Building a minibinder against a putative thioesterase domain

A tyrosine on a strand of the target marks this site, with its backbone and its aromatic ring both within a binder's reach. The target is a putative thioesterase domain-containing protein from Gammaproteobacteria.

Target sequence: MIDLNAFEAECRRDIPLLTAMHLSFVDFNDLALTMEAPLAPNINNKGTAFGGSIASICLFGGWAVSTLAFLDNGIENTEIVVYKNEMTFERPARGHLVVKAYIEPDDFESCLARLKANDPERIRLDIHVDLFHEDKRCATMQGLYVVWLK

Starting binder: DVTITVEDTVEDEDLIDPATAKALIELEEAHGDFDYNARLTQDVYKNDDGYYVVRFTLIERDQ

This is the structural model for those sequences.
């Protein structure tokens, strides 16, 4: 139902950095988003992925997976802002990047129910992002996002 | 361990995301690229004037 290519194109119009990083969407299913990016535009002088690019990709991934999850459930008017996150850089990434952003089903369903009930408060949503090269995790993020209706 | 903190302050909640991007750039400029064995944390809080502060703290350790 969601046109992932159209969503990517819209994001690239709104966020020029995505084009600079060559970040693309691969798949969205079951509250999980897969994205990818090549090393070259994100490379440092050591031949590995630039830490700032990894951080930007992970933060965007959290916003993107939650936005897609709400769209998939018929909610188009969310505001989603990161309030806290922790990223751990575990391995240098020496090539192609695969990024997986996901939300635990119980956490999502709780947030969704409150949004559908027009809860006037800012609603917390935990989001996880893992970044891989060759199936080895190079970085991980635990993010606390805050969600409300426009 | 090496610890670097960068903060940016914005008046409105919808400016937090741009401030987050700016703070990441400032962190890279202040420290340079960071290797593995690092932890990056972000905290957003409202100060006494009602403004939003976006804080990044980078902790980098050698083996």
């Amino acid at each position: 139902m969601i046109d992932l290519n159209a969503f990517e194109a819209e994001c690239r119009r709104d966020i020029p950095l995505l084009t600079a990083m060559h970040l693309s969407f691969v798949d969205f299913n079951d509250l999980a988003l897969t994205m990818e990016a090549p090393l070259a535009p994100n490379i440092n002088n050591k031949g590995t992925a630039f830490g700032g690019s990894i951080a930007s990709i992970c933060l965007f991934g959290g916003w993107a997976v939650s936005t897609l999850a709400f769209l998939d459930n018929g909610i188009e008017n969310t505001e989603i802002v990161v309030y806290k996150n922790e990223m751990t850089f575990e391995r240098p990434a020496r090539g192609h990047l695969v990024v997986k952003a996901y939300i635990e089903p119980d956490d999502f369903e709780s947030c969704l129910a409150r949004l559908k009930a027009n809860d006037p408060e800012r609603i917390r949503l935990d989001i996880h992002v893992d970044l891989f090269h060759e199936d080895k995790r190079c970085a991980t993020m635990q993010g606390l996002y805050v969600v409300w209706l426009k | 361990d090496v610890t670097i903190t960068v903060e940016d302050t914005v008046e409105d909640e919808d400016l937090i995301d741009p401030a987050t991007a700016k703070a990441l750039i400032e962190l890279e400029e202040a420290h340079g690229d960071f290797d593995y064995n690092a932890r990056l944390t972000q905290d957003v809080y409202k100060n006494d004037d009602g403004y939003y502060v976006v804080r990044f703290t980078l902790i980098e350790r050698d083996q």

The binder's second strand pairs with the target between Tyr83 and Phe89, while its helix and loops cover the neighbouring surface. Every structure and outcome here is computed, not measured. Each variant mutates the working design, the best binder so far, and is compared with it. Mutated residues are the binder's, and the partners they touch are the target's.

Problem. Glutamate 28, on the helix against Phe50 and Gly52, goes to asparagine, and tyrosine 36, in a loop against Arg91 and Pro92, to lysine. Is predicted binding better or worse?

Solution. Worse. Binder Asn28 loses the hydrogen bond to Gly52's backbone, and Lys36 retains only Pro92. A positive charge may sit poorly beside target Arg91.

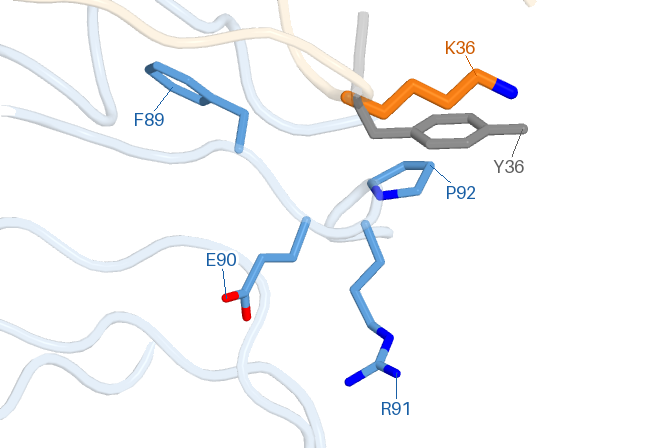
Tyrosine 36 to lysine near target Arg91 and Pro92, with the old side chain gray, the new one orange and the target blue. These views use one predicted model apiece and draw its polar contacts as dashes; a bond that most other predictions lack is treated as absent in the text.

Problem. What happens to predicted affinity with isoleucine 16 to threonine, leucine 24 to valine and aspartate 35 to serine? The first two pack from the helix, against Val81 and Tyr83 and against Ala55 respectively; the third grazes Lys46 and Phe89.

Solution. It falls sharply, and no reliable binding arrangement emerges. Shrinking two hydrophobic side chains plausibly loosens the helix's hold.

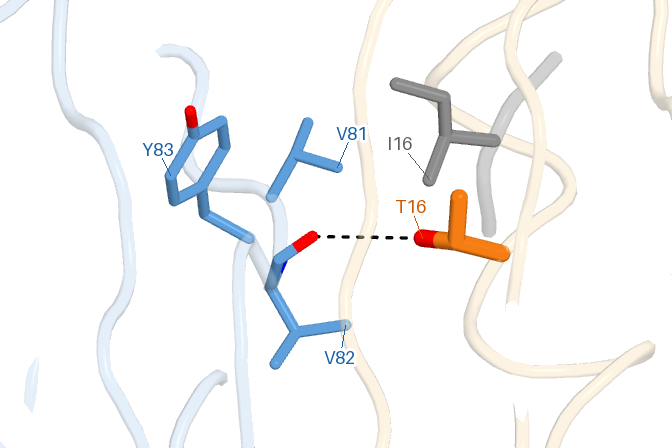
Isoleucine 16 to threonine beside target Val81, Val82 and Tyr83.

Problem. Do aspartate 17 to asparagine, aspartate 35 to serine and arginine 39 to lysine push predicted affinity up or down? Binder Asp17 skims Ile80 through Val82, Asp35 makes only glancing contact, and Arg39 forms a salt bridge with Glu86.

Solution. Up, and this becomes the working design. Binder Asn17 hydrogen-bonds to the backbones of Ile80 and Val82 and packs against Val81, while Ser35 stays peripheral and Lys39 keeps the bridge. An amide can donate hydrogen bonds where a carboxylate cannot, a likely though unisolated advantage.

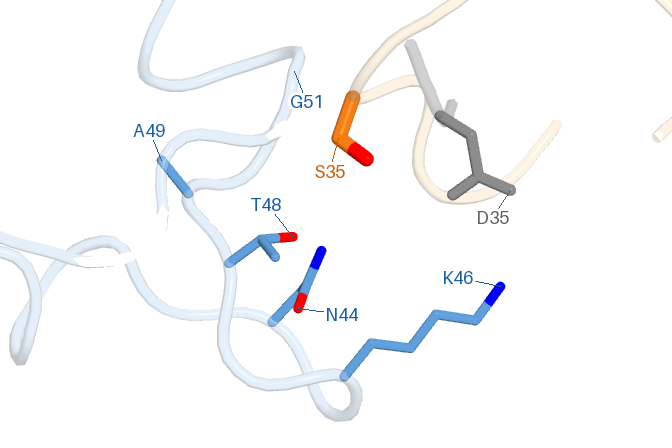
Aspartate 35 to serine near target Asn44, Thr48 and Gly51.

Problem. Does the modelled fit improve with glutamate 13 to histidine, alanine 38 to leucine and valine 44 to arginine? Binder Glu13 engages Tyr83, Arg122 and Trp148; the strand residues pair with Phe89 and Tyr83 respectively.

Solution. No, it worsens greatly, leaving no dependable placement. Removing the acid that pairs with Arg122 or crowding the strand could each be responsible.

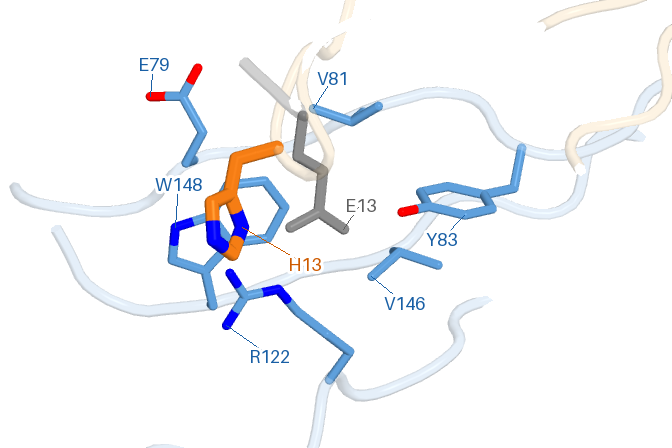
Glutamate 13 to histidine, overlaid on the earlier pose, near target Tyr83, Arg122 and Trp148.

Problem. Aspartate 33, hydrogen-bonded from its loop to Asn44 and Gly51, goes to glutamate, and tyrosine 36, against Arg91 and Pro92, to arginine. Is binding expected to be better or worse?

Solution. Worse. Binder Glu33 trades those bonds for a salt bridge with Lys46, and Arg36 loses the packing. The longer acid may overshoot its partners, and position 36 again brings positive charge near Arg91.

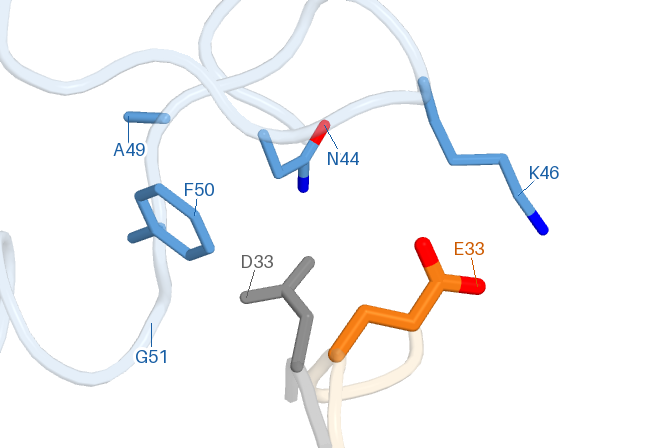
Aspartate 33 to glutamate near target Asn44, Lys46 and Gly51.

Problem. How does predicted affinity respond to glutamate 28 to isoleucine, tyrosine 36 to phenylalanine and glutamate 60 to isoleucine? The first touches Phe50, the second Arg91 and Pro92, and the third nothing consistently.

Solution. It holds steady, so the working design stays. Binder Ile28 packs on Phe50 and Gly52, Phe36 keeps both partners, and Ile60 makes no lasting contact. The tyrosine's hydroxyl seems dispensable.

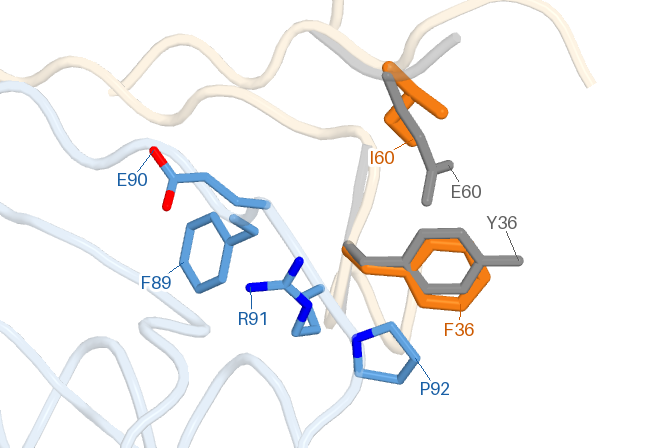
Tyrosine 36 to phenylalanine and glutamate 60 to isoleucine, with target Phe89 through Pro92.

Problem. Which way do serine 35 to methionine and glutamine 42 to tryptophan move computed affinity? The serine only brushes the target, while the strand's glutamine bonds to Asn85 through backbone and side chain.

Solution. Far down. Binder Met35 reaches Thr48, and Trp42 packs on Leu59, Val82 and Asn85 but keeps only the backbone pairing. Binder Leu40 also loses its packing on Met87, suggesting that the added bulk disturbs the strand.

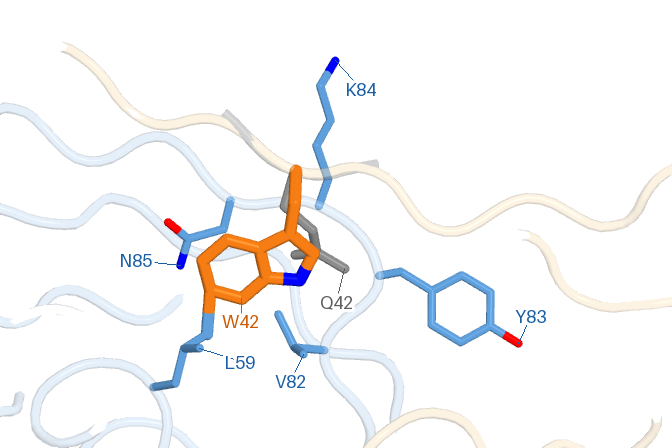
Glutamine 42 to tryptophan among target Leu59, Val82 and Asn85.

Problem. Do asparagine 17 to aspartate, asparagine 37 to aspartate and aspartate 43 to threonine improve predicted complementarity? Position 17 bonds to Ile80 and Val82, 37 pairs with Phe89, and 43 grazes Tyr83 and Lys84.

Solution. No, it worsens. Positions 37 and 43 behave as before, but binder Asp17 loses its hydrogen bonds, and Thr20 and Thr41 lose packing. This supports the amide's value without proving it.

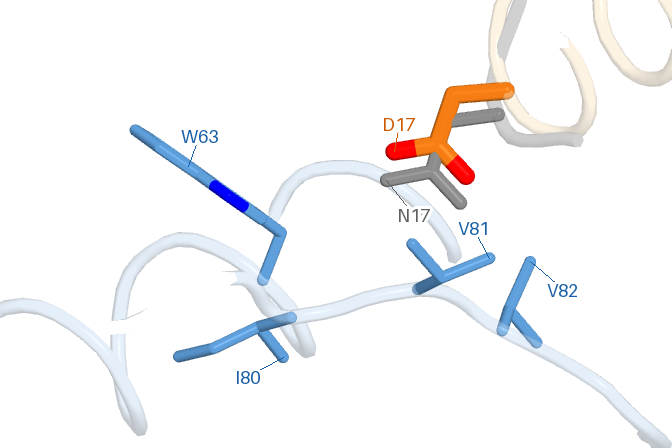
Asparagine 17 to aspartate beside target Ile80, Val81 and Val82.

Problem. Leucine 24, against Ala55 and Ser56, goes to isoleucine, and valine 44, paired and packed with Tyr83, to threonine. Is modelled binding better or worse?

Solution. Better, and both are carried forward. Binder Ile24 packs on Gly52 and Ala55. Thr44 adds a hydrogen bond to the target's Tyr83 backbone, as does binder Gln42. Threonine probably suits this spot by offering a hydroxyl on valine's branched shape.

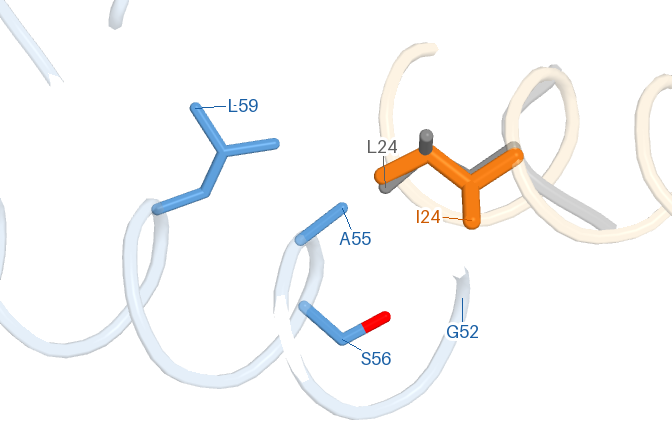
Leucine 24 to isoleucine near target Gly52, Ala55 and Ser56.

Problem. What becomes of predicted affinity with asparagine 17 to arginine, glutamate 28 to isoleucine and leucine 40 to isoleucine? These bond to Ile80 and Val82, bond to Gly52, and pair and pack with Met87, respectively.

Solution. It drops steeply. Binder Arg17 gains a salt bridge with Glu79 but loses Val82, Ile28 touches only Phe50, and Ile40 shifts its packing to Phe89. Since Ile28 has been tolerated before, positions 17 and 40 are the likelier causes.

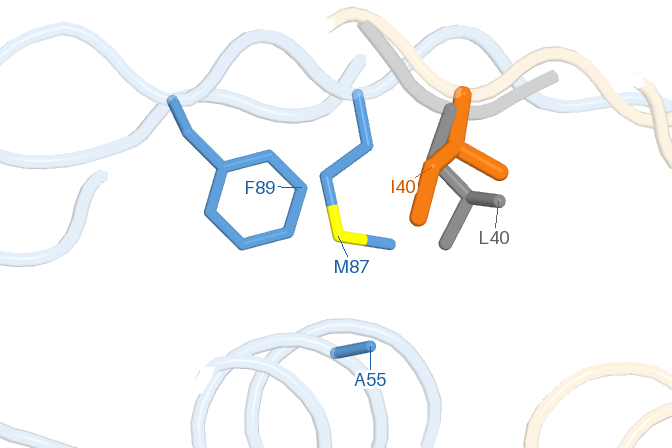
Leucine 40 to isoleucine near target Met87 and Phe89.

Problem. Do glutamate 26 to lysine and phenylalanine 56 to methionine send expected affinity up or down? The helix glutamate has no regular partner; the phenylalanine, on the third strand, just brushes Leu59 and Asn85.

Solution. Up, and both join the working design. Neither adds a contact, though binder Thr20 settles against Val82 and Gln42 leaves Lys84. The contacts do not clearly explain the gain.

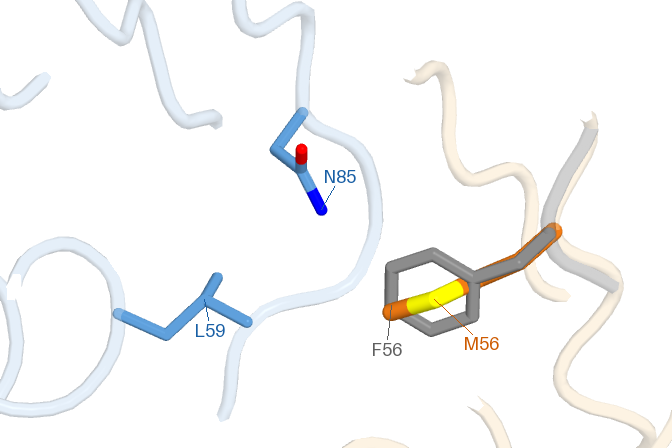
Phenylalanine 56 to methionine near target Leu59 and Asn85.

Problem. Is the computed fit improved by glutamate 28 to isoleucine and tyrosine 36 to glutamate, at residues that bond to Gly52 and lie against Arg91 and Pro92, respectively?

Solution. No, it is about unchanged, and neither is kept. Binder Ile28 trades the hydrogen bond for packing on Phe50. Glu36 retains both partners, so a ring appears unnecessary there.

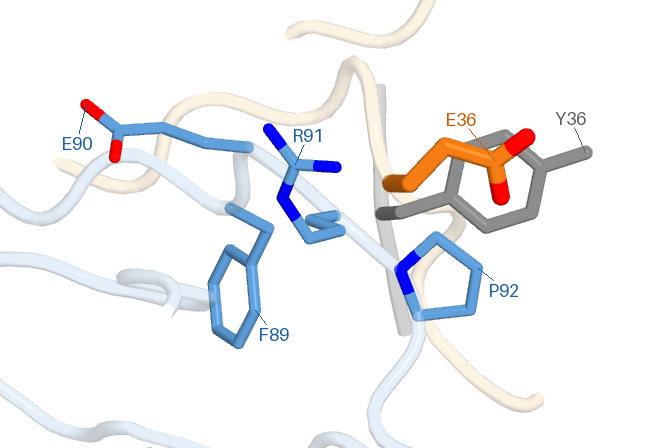
Tyrosine 36 to glutamate beside target Arg91 and Pro92.

Problem. Isoleucine 24, against Gly52 and Ala55, returns to leucine, and tyrosine 36, against Arg91 and Pro92, goes to glutamate. Is predicted binding better or worse?

Solution. Neither, and the working design stands. Binder Leu24 packs on Ala55 and Ser56, and Glu36 keeps the tyrosine's partners. This hints that Thr44 contributed more than Ile24 when they arrived together.

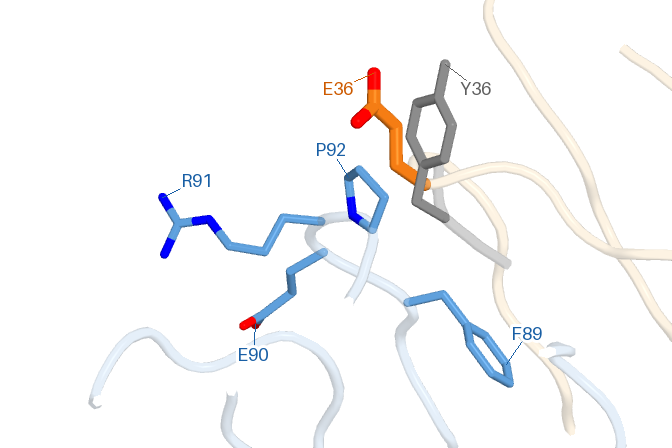
Tyrosine 36 to glutamate near target Phe89 through Pro92.

Problem. What happens to modelled affinity with phenylalanine 34 to glycine and leucine 40 to proline? The loop's phenylalanine packs on Gly51 and Phe89, and the leucine pairs and packs with Met87.

Solution. It collapses, with no trustworthy pose. Glycine removes the ring, and proline lacks the backbone NH used in strand pairing; either could undo the interface.

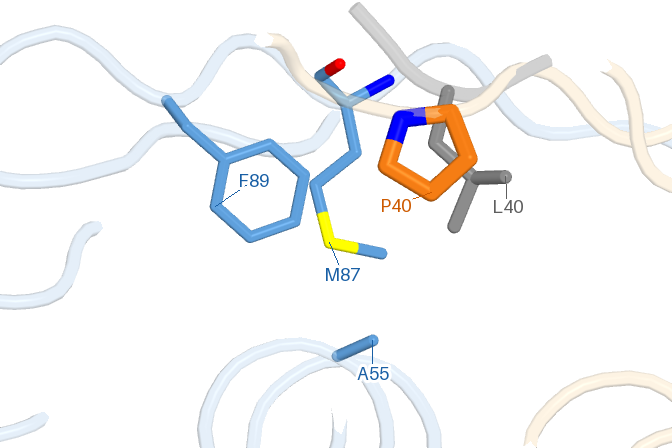
Leucine 40 to proline, overlaid on the earlier pose, near target Met87 and Phe89.

Problem. Do glutamate 13 to tryptophan, glutamate 28 to arginine and serine 35 to aspartate raise or lower predicted affinity? Position 13 bonds to Tyr83 and Arg122, 28 bonds to Gly52, and 35 grazes Phe89.

Solution. They lower it. Binder Trp13 packs broadly, adding Val81 and Val146, but forfeits the hydrogen bond and salt bridge, while Ile16 loses Tyr83. Arg28 touches only Phe50, and Asp35 bonds to Thr48. The new contacts apparently fail to repay the losses.

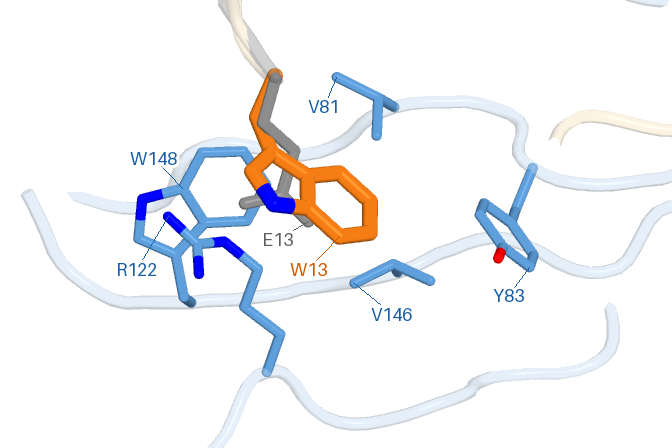
Glutamate 13 to tryptophan among target Tyr83, Arg122, Val146 and Trp148.

Problem. Does predicted complementarity improve with tyrosine 36 to glutamate and tyrosine 52 to phenylalanine? The first rests on Arg91 and Pro92; the second, on the third strand, skims Tyr83.

Solution. No, it stays level, and neither is adopted. Both keep their contacts, suggesting that the hydroxyl at binder position 52 adds little.

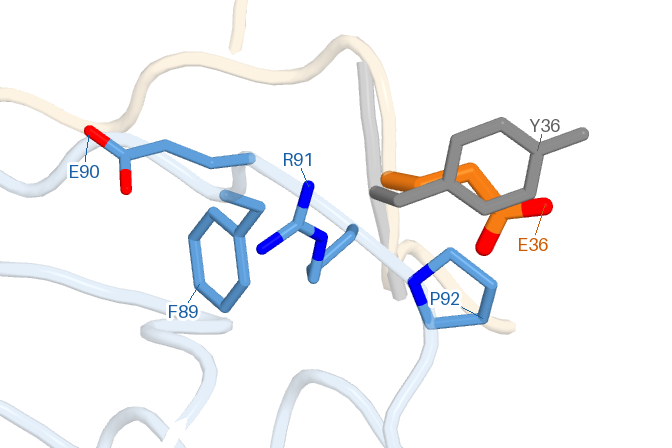
Tyrosine 36 to glutamate alongside target Glu90, Arg91 and Pro92.

Problem. Alanine 21, on the helix, goes to methionine, and leucine 58, on the third strand, to valine. Neither original residue touches the target steadily. Is binding expected to be better or worse?

Solution. About equal, so nothing is carried forward. Binder Met21 reaches Ser56, but Leu40 and Thr41 lose their packing on Met87 and Glu86, perhaps cancelling any benefit.

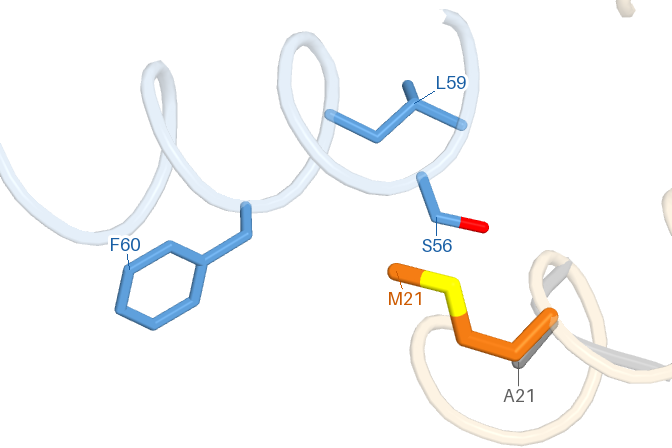
Alanine 21 to methionine near target Ser56, Leu59 and Phe60.

Problem. How does computed affinity respond to isoleucine 4 to valine, tyrosine 36 to glutamate and threonine 41 to methionine? The first has no steady partner, the second touches Arg91 and Pro92, and the third touches Glu86.

Solution. It holds steady, and the working design remains. Binder Glu36 keeps only Pro92, and Met41 merely grazes Asn85 and Glu86, so the lost packing seems minor.

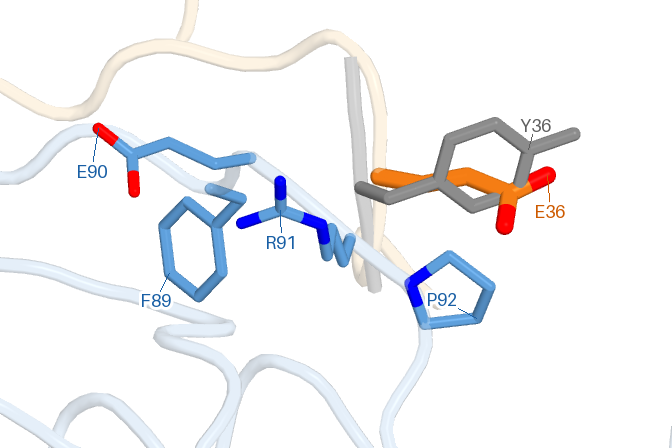
Tyrosine 36 to glutamate with target Arg91 and Pro92.

The best design overall is the variant that introduced Lys26 and Met56, which also carries Asn17, Ile24, Ser35, Lys39 and Thr44. Its interface is confidently modelled, and it is predicted to bind far better than the starting binder.

Final binder: DVTITVEDTVEDEDLINPATAKAIIKLEEAHGDFSYNAKLTQDTYKNDDGYYVVRMTLIERDQ

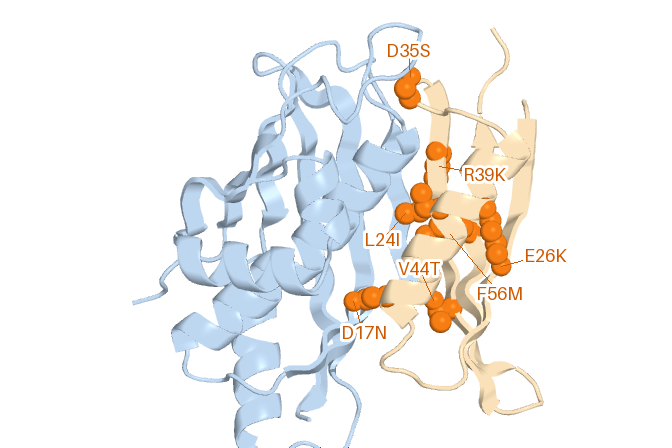
The final complex, with the target pale blue, the binder pale orange and side chains that differ from the start as orange spheres.

The predictions favor a binder whose strand, positions 37 to 44, pairs with the target from Phe89 to Tyr83. Along it they favor a small residue at 38, a positive charge at 39 facing target Glu86, leucine at 40 against Met87, glutamine at 42 for Asn85, and threonine at 44 for the Tyr83 backbone.

Elsewhere they favor an acid at binder position 13 for target Arg122 and Tyr83, a sizeable hydrophobe at 16, and an amide at 17 for the Ile80 and Val82 backbones. Leucine or isoleucine suits 24 against Ala55, a short acid suits 33 against Asn44, and an aromatic ring suits 34 against Phe89. Binder positions 28 and 36 are more forgiving, accepting isoleucine at the former and phenylalanine or glutamate at the latter.

Although every variant combines several mutations, the predictions argue against positive charge beside target Arg91, smaller hydrophobes on the helix, proline in the pairing strand, and bulk that replaces well-placed polar bonds.